A binder at this site on the WbuC cupin domain-containing protein, a cupin fold metalloprotein from Bacteroidales, faces a mixed chemical problem. Arginines, acidic side chains, prolines and a tyrosine share a surface of strands and loops, and any charged group covered there needs a partner to replace the water it loses.

Target sequence: MRLDNKLFDSIQEQAEDSPRRRMNYDLRTSAEDSSQRMINVLMSDTVIPIHRHTDTSETVVICRGAIREEFYDDQGHKTAEFILRAGGDCPAIQVPKGVFHTSVCLEDGSVIFEAKDGAYKPISPEDVL

Starting minibinder, 71 residues: MRKVEVSRQPDYVKLVFEDDGLMVSSQEADRDFEDLLRVIRMYSKGKKDIELVANGFDNPEIFERLKAEFR

Here is the predicted structure of the unmutated complex.
Amino acid sequence: MRLDNKLFDSIQEQAEDSPRRRMNYDLRTSAEDSSQRMINVLMSDTVIPIHRHTDTSETVVICRGAIREEFYDDQGHKTAEFILRAGGDCPAIQVPKGVFHTSVCLEDGSVIFEAKDGAYKPISPEDVL
Amino acid sequence: MRKVEVSRQPDYVKLVFEDDGLMVSSQEADRDFEDLLRVIRMYSKGKKDIELVANGFDNPEIFERLKAEFR
Repeated sequence: MRLDNKLFDSIQEQAEDSPRRRMNYDLRTSAEDSSQRMINVLMSDTVIPIHRHTDTSETVVICRGAIREEFYDDQGHKTAEFILRAGGDCPAIQVPKGVFHTSVCLEDGSVIFEAKDGAYKPISPEDVL
Repeated sequence: MRKVEVSRQPDYVKLVFEDDGLMVSSQEADRDFEDLLRVIRMYSKGKKDIELVANGFDNPEIFERLKAEFR
């Protein structure tokens, strides 16, 4: 299956209709797939809660548009930010295991590819700010 | 038999639909019973046997209500 602009545009239509103003396309082969991978399409009014993954790190690659990735300490203070832009000098970022983070969409219909180095685990309340 | 894994996320519920151990769909729903029921029904249309499995879903009252709808 091609991960192309036709697919991204169809996911964006769903994101536009979502109350969360985003939509993912899960690329895992089963719920137990230890190689988490997904496409996520964001709108400029998307709000993603600040969260962490205690068991996995995460690679984020911008495929279309632009986002700002933000890191936080466990007191809710921003500690770093990075602009990811498709075709720019920083198309990807590595999020270390256990780091609180969020993504802010800078252009409607921005497309990211996300990968985590371990099986899916539901997020506990203490892992959300 | 279609298995539907129900998992809590920070601001939504993740629903993973499997047939014979293979993922056929992954969807998002709001945390309320009505939206969960709507999405599960939409992506389980035409299936006779639905198994709901909780994975980190921390609302047992909603989960039992959902199971009753697919019994």

All structures and binding outcomes here are predictions from a modeled interface, not measurements. Substitutions are always in the binder, and each mutant is compared with the parent sequence, the best design up to that point.

What does E28Y do in the binder's third strand?

Prediction: Computed binding goes down. The glutamate forms salt bridges with target R20 and R22 and a hydrogen bond with target N24. The mutant cannot be placed reliably, plausibly because tyrosine offers these arginines no negative charge.

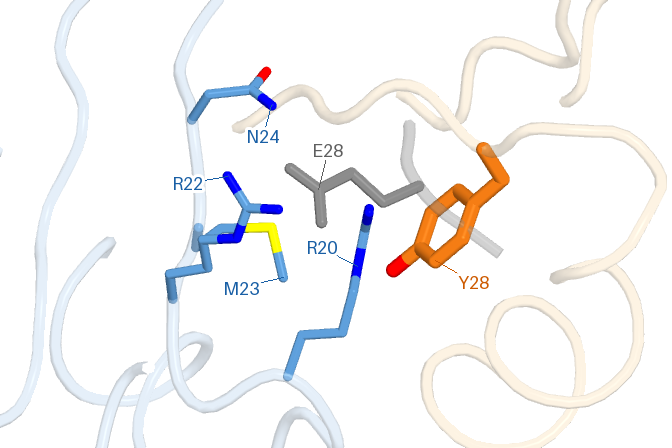
E28Y, with the old side chain gray, the new one orange, and target R20, R22, M23 and N24 blue. In every panel, a dashed line is a polar contact in that particular model; only those that persist from model to model count as bonds in the text.

How does the loop substitution D11L fare?

Prediction: It is disfavored by the calculation. The aspartate pairs with target R22 and rests against target P49. Leucine could suit the proline but cannot form the salt bridge, which may explain why no clear binding mode emerges.

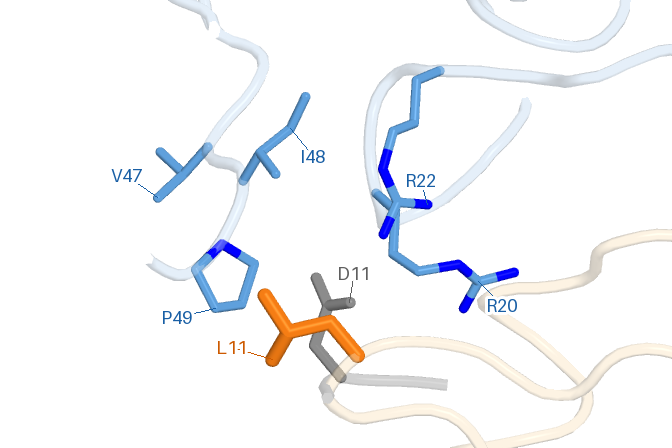
D11L, laid onto the parent's pose near target R20, R22, V47, I48 and P49.

What happens when R8F, Y12L, L22Y and E28Q are combined across the strands?

Prediction: Computed binding falls. Binder R8 and L22 only graze the target, whereas Y12 lies against target R20 and R22, and E28 pairs with both. Losing that charge is a plausible cause, but the mutant's placement is uncertain and no substitution is isolated.

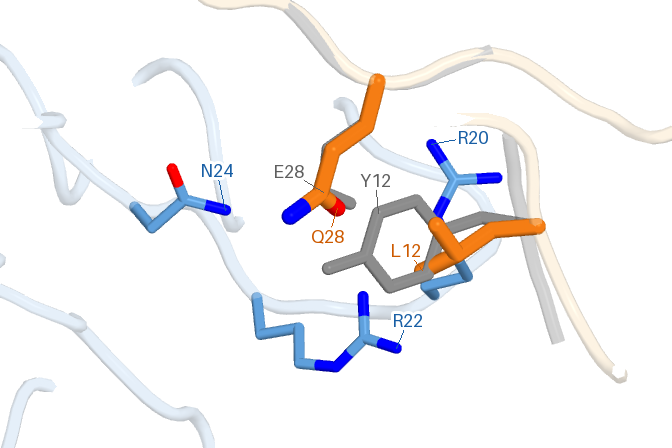
E28Q and Y12L, overlaid on the parent's pose with target R20, R22 and N24.

What about E5V and S7Q in the first strand, with G21N and G56W in loops?

Prediction: The calculation disfavors the set. Binder S7 sits against target Y120, while the other three positions make only glancing contact. Larger side chains might crowd the tyrosine or strain the glycine loops, though no dependable structure shows this.

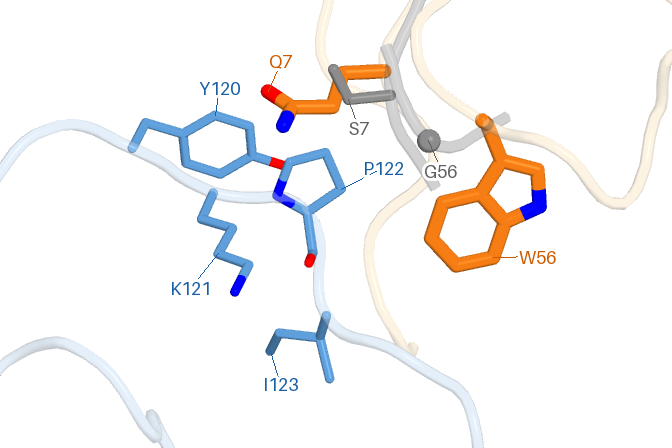
S7Q and G56W, superposed on the parent's pose beside target Y120, K121, P122 and I123.

How does G21T behave alone?

Prediction: Computed binding drops. The glycine merely brushes target T29 and S30, so its contacts do not explain why the mutant lacks a settled position. The loop may need backbone angles that branched threonine adopts poorly.

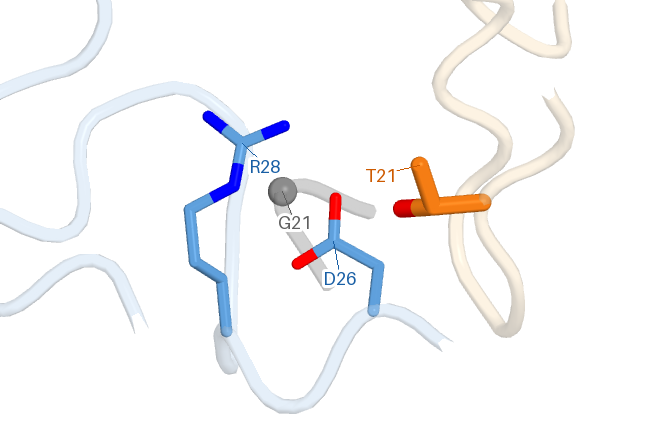
G21T, laid onto the parent's pose near target D26 and R28.

What follows from M23L in the third strand?

Prediction: Computed binding goes up, and this mutant becomes the parent sequence. Leucine keeps methionine's contacts with target D26, R28 and S30 and the backbone hydrogen bond to target T29, and now also nestles against T29. A shorter, less flexible side chain seems to fit this stretch better, even though binder K14 loses its salt bridge to target D26.

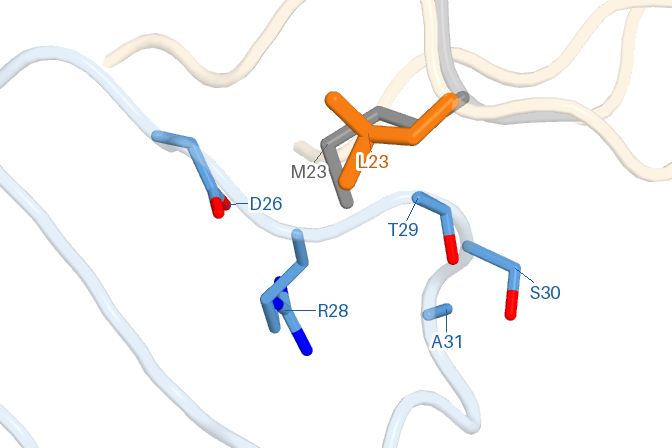
M23L beside target D26, R28, T29, S30 and A31.

What is the effect of Q9E in the first strand?

Prediction: It is strongly favored by the calculation and is carried forward. Like glutamine, glutamate lies against target Y120 and hydrogen bonds to it, while binder P10 loses contact with target P49. The contacts alone do not explain so large a gain, although a carboxylate may accept a stronger hydrogen bond than an amide.

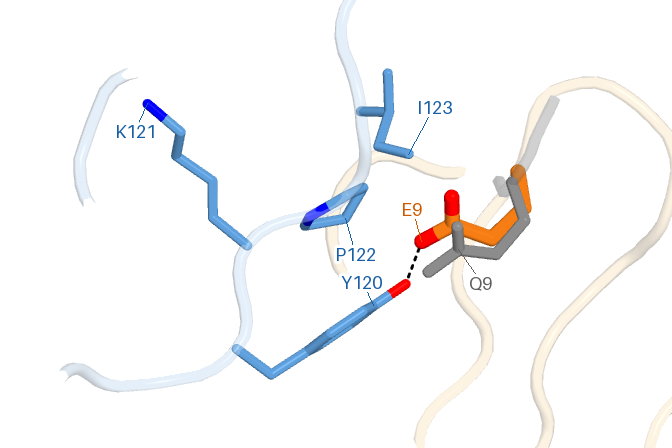
Q9E beside target Y120, K121, P122 and I123.

How do R8M, D11P, K14I and E28R fare together?

Prediction: Computed binding goes down sharply, and no reliable complex emerges. The mutant removes both acids that pair with target R22, along with the lysine beside target Y120. Arginine at binder position 28 would probably repel target R20 and R22, but its share of the loss is unknown.

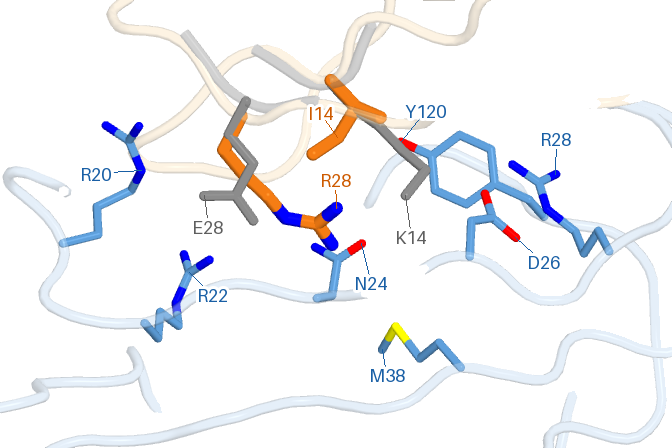
E28R and K14I, overlaid on the parent's pose with target R20, R22, N24, D26, R28, M38 and Y120.

What does V16T do in the second strand?

Prediction: Computed binding stays about level, so the parent sequence stands. Threonine keeps valine's contact with target A31 and adds a hydrogen bond to target R28, while binder K14 regains its salt bridge to target D26. The cost of stripping water from these polar groups may cancel the benefit.

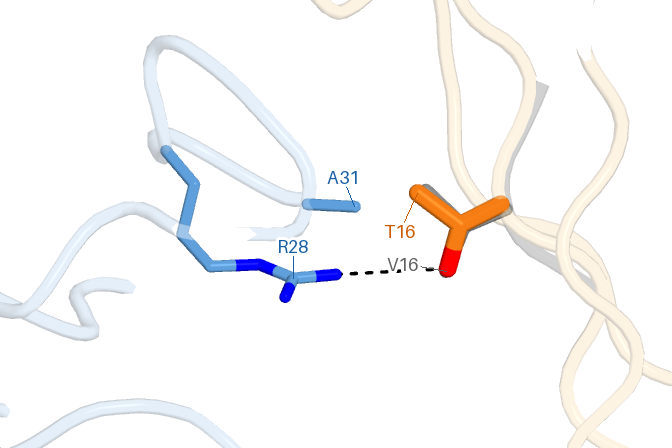
V16T beside target R28 and A31.

What comes of Y43A in the first helix?

Prediction: It is heavily disfavored by the calculation. The tyrosine has no persistent target contact, yet the mutant cannot be positioned with confidence. The ring may support the binder's own fold.

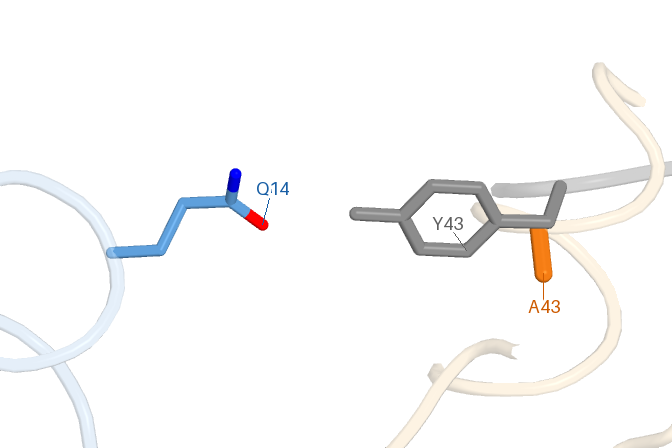
Y43A, superposed on the parent's pose with target Q14.

And F17I in the second strand?

Prediction: Computed binding falls steeply. The phenylalanine makes no lasting contact with the target, so the interface does not explain the mutant's uncertain placement. Replacing the ring with a smaller, branched side chain may disturb the binder's core.

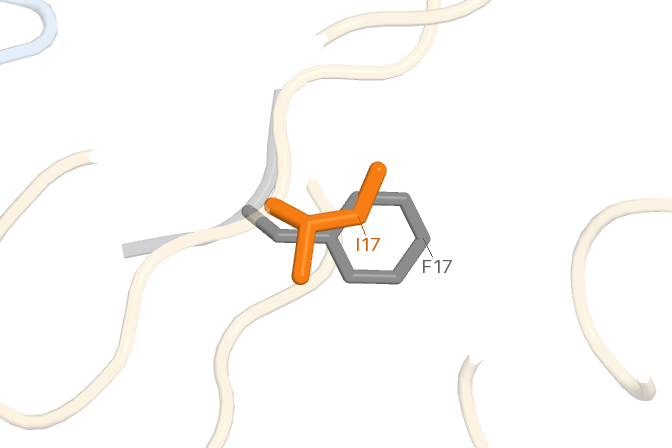
F17I, with no target residue close enough to draw.

What happens with R8A, K14H, V16T and S25T, all in strands?

Prediction: Computed binding rises, and all four enter the parent sequence. Binder H14 stays against target Y120 without lysine's positive charge near target R28, which now hydrogen bonds to binder T16 and S26. Binder A8 remains peripheral, and T25 makes no regular contact.

Elsewhere, binder E9 trades its packing against target Y120 for contact with P122 and a hydrogen bond to the I123 backbone. Binder D11 loses its salt bridge to target R22, and binder N55 leaves target P122. Better accommodation of target R28 may contribute, but V16T alone is neutral and no single substitution can take the credit.

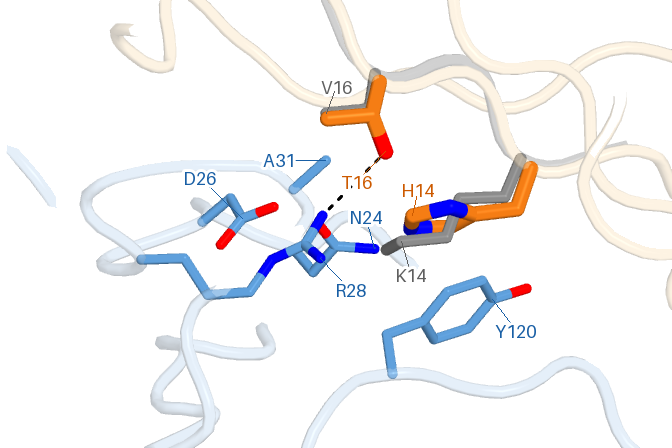
K14H and V16T with target N24, D26, R28, A31 and Y120.

How does A68E fare in the second helix?

Prediction: Computed binding is essentially unchanged, and the substitution is not kept. Neither side chain engages the target, so the added charge presumably faces solvent.

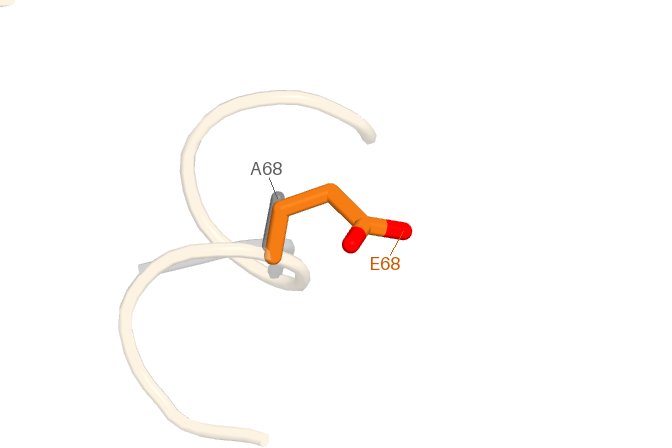
A68E, with no target residue within drawing range.

What results from combining Y12F, L23I, E28Y and D30E?

Prediction: The calculation strongly disfavors this mutant and leaves its placement unresolved. Binder Y12, E28 and D30 all meet target R20, while L23 lies along target D26 and R28 to S30. E28Y, already disfavored alone in the starting design, is a likely contributor, though the subtler changes may also matter.

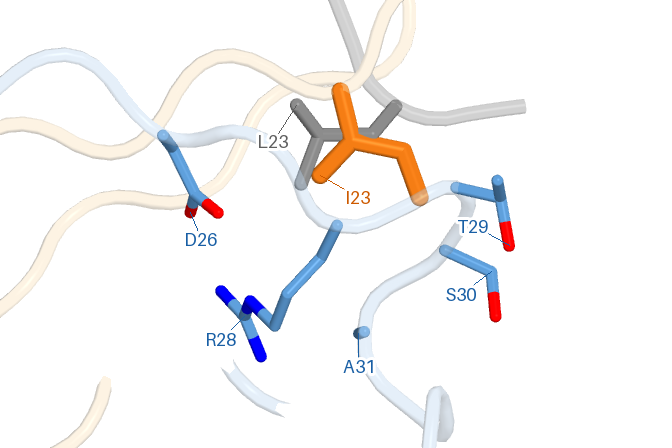
L23I, laid onto the parent's pose beside target D26, R28, T29, S30 and A31.

What does M42K do in the first helix?

Prediction: Computed binding holds about steady, and the parent sequence is retained. Neither residue makes a consistent target contact. The hydrogen bond from binder S26 to target R28 disappears, suggesting that it is dispensable.

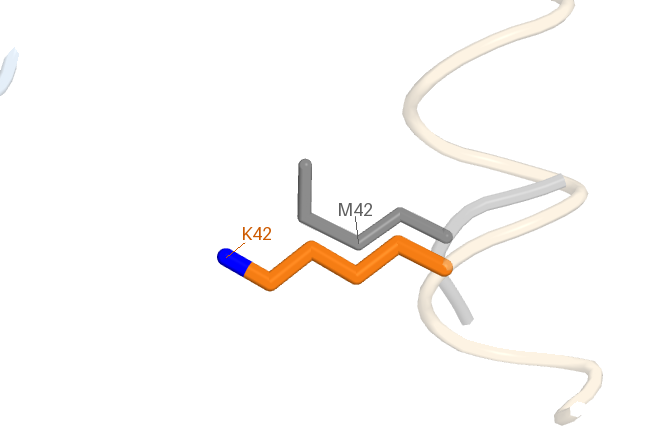
M42K, with no target residue near enough to show.

What if H14K restores the original lysine?

Prediction: The calculation has little preference, so histidine stays. Both residues lean on target Y120. Lysine pairs with target D26 but brings like charge near target R28. Meanwhile, binder E28 gains a hydrogen bond to target N24 and binder S26 loses one to target R28. These effects may balance, and histidine alone seems not to explain the earlier gain.

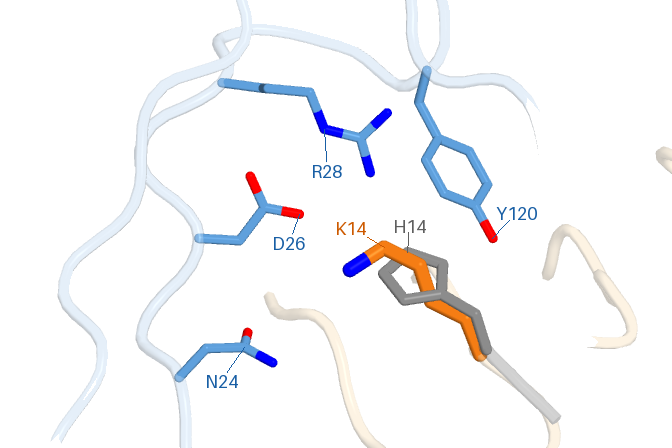
H14K with target N24, D26, R28 and Y120.

How does S26E fare in the third strand?

Prediction: Computed binding goes far down. The small serine hydrogen bonds to target D26 and R28. Glutamate probably crowds this spot and repels the aspartate, although the mutant yields no trustworthy arrangement to inspect.

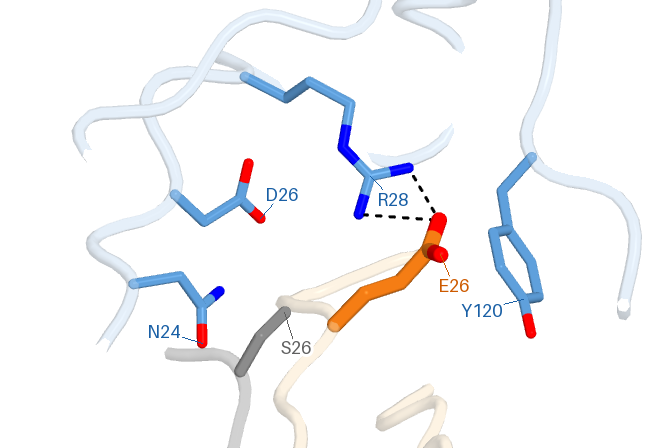
S26E with target N24, D26, R28 and Y120.

The best design overall carries R8A, Q9E, K14H, V16T, M23L and S25T. Its computed binding is far better than the starting design's, and its interface is modeled with confidence.

Final sequence: MRKVEVSAEPDYVHLTFEDDGLLVTSQEADRDFEDLLRVIRMYSKGKKDIELVANGFDNPEIFERLKAEFR

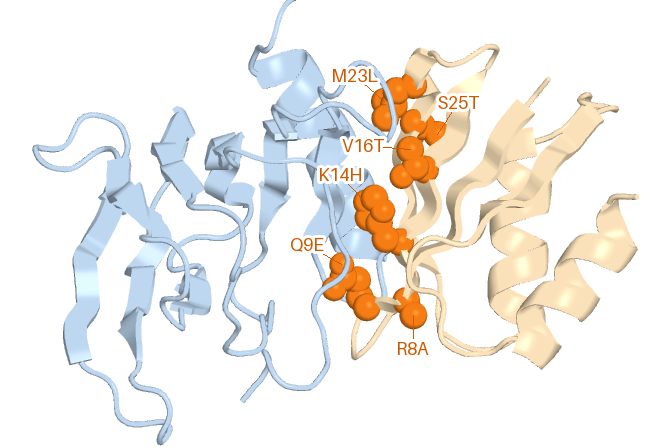
The final complex, with the target pale blue, the binder pale orange and side chains that differ from the start as orange spheres.

What, then, does this target want from a binder?

The predictions favor acidic side chains facing target R20 and R22: binder E28 pairs with both, while D30 and Y12 flank R20. They also favor glutamate at binder position 9, hydrogen bonding to target Y120 and the I123 backbone, and leucine at position 23, where the backbone bonds to target T29. Near target D26 and R28, a small polar serine suits binder position 26, while position 14 accepts histidine or lysine and position 16 valine or threonine.

The predictions argue against removing the binder's charge at 28, placing glutamate at 26 or leucine at 11, and enlarging G21. They also favor keeping the binder's aromatic F17 and Y43, which probably support the fold that presents these side chains.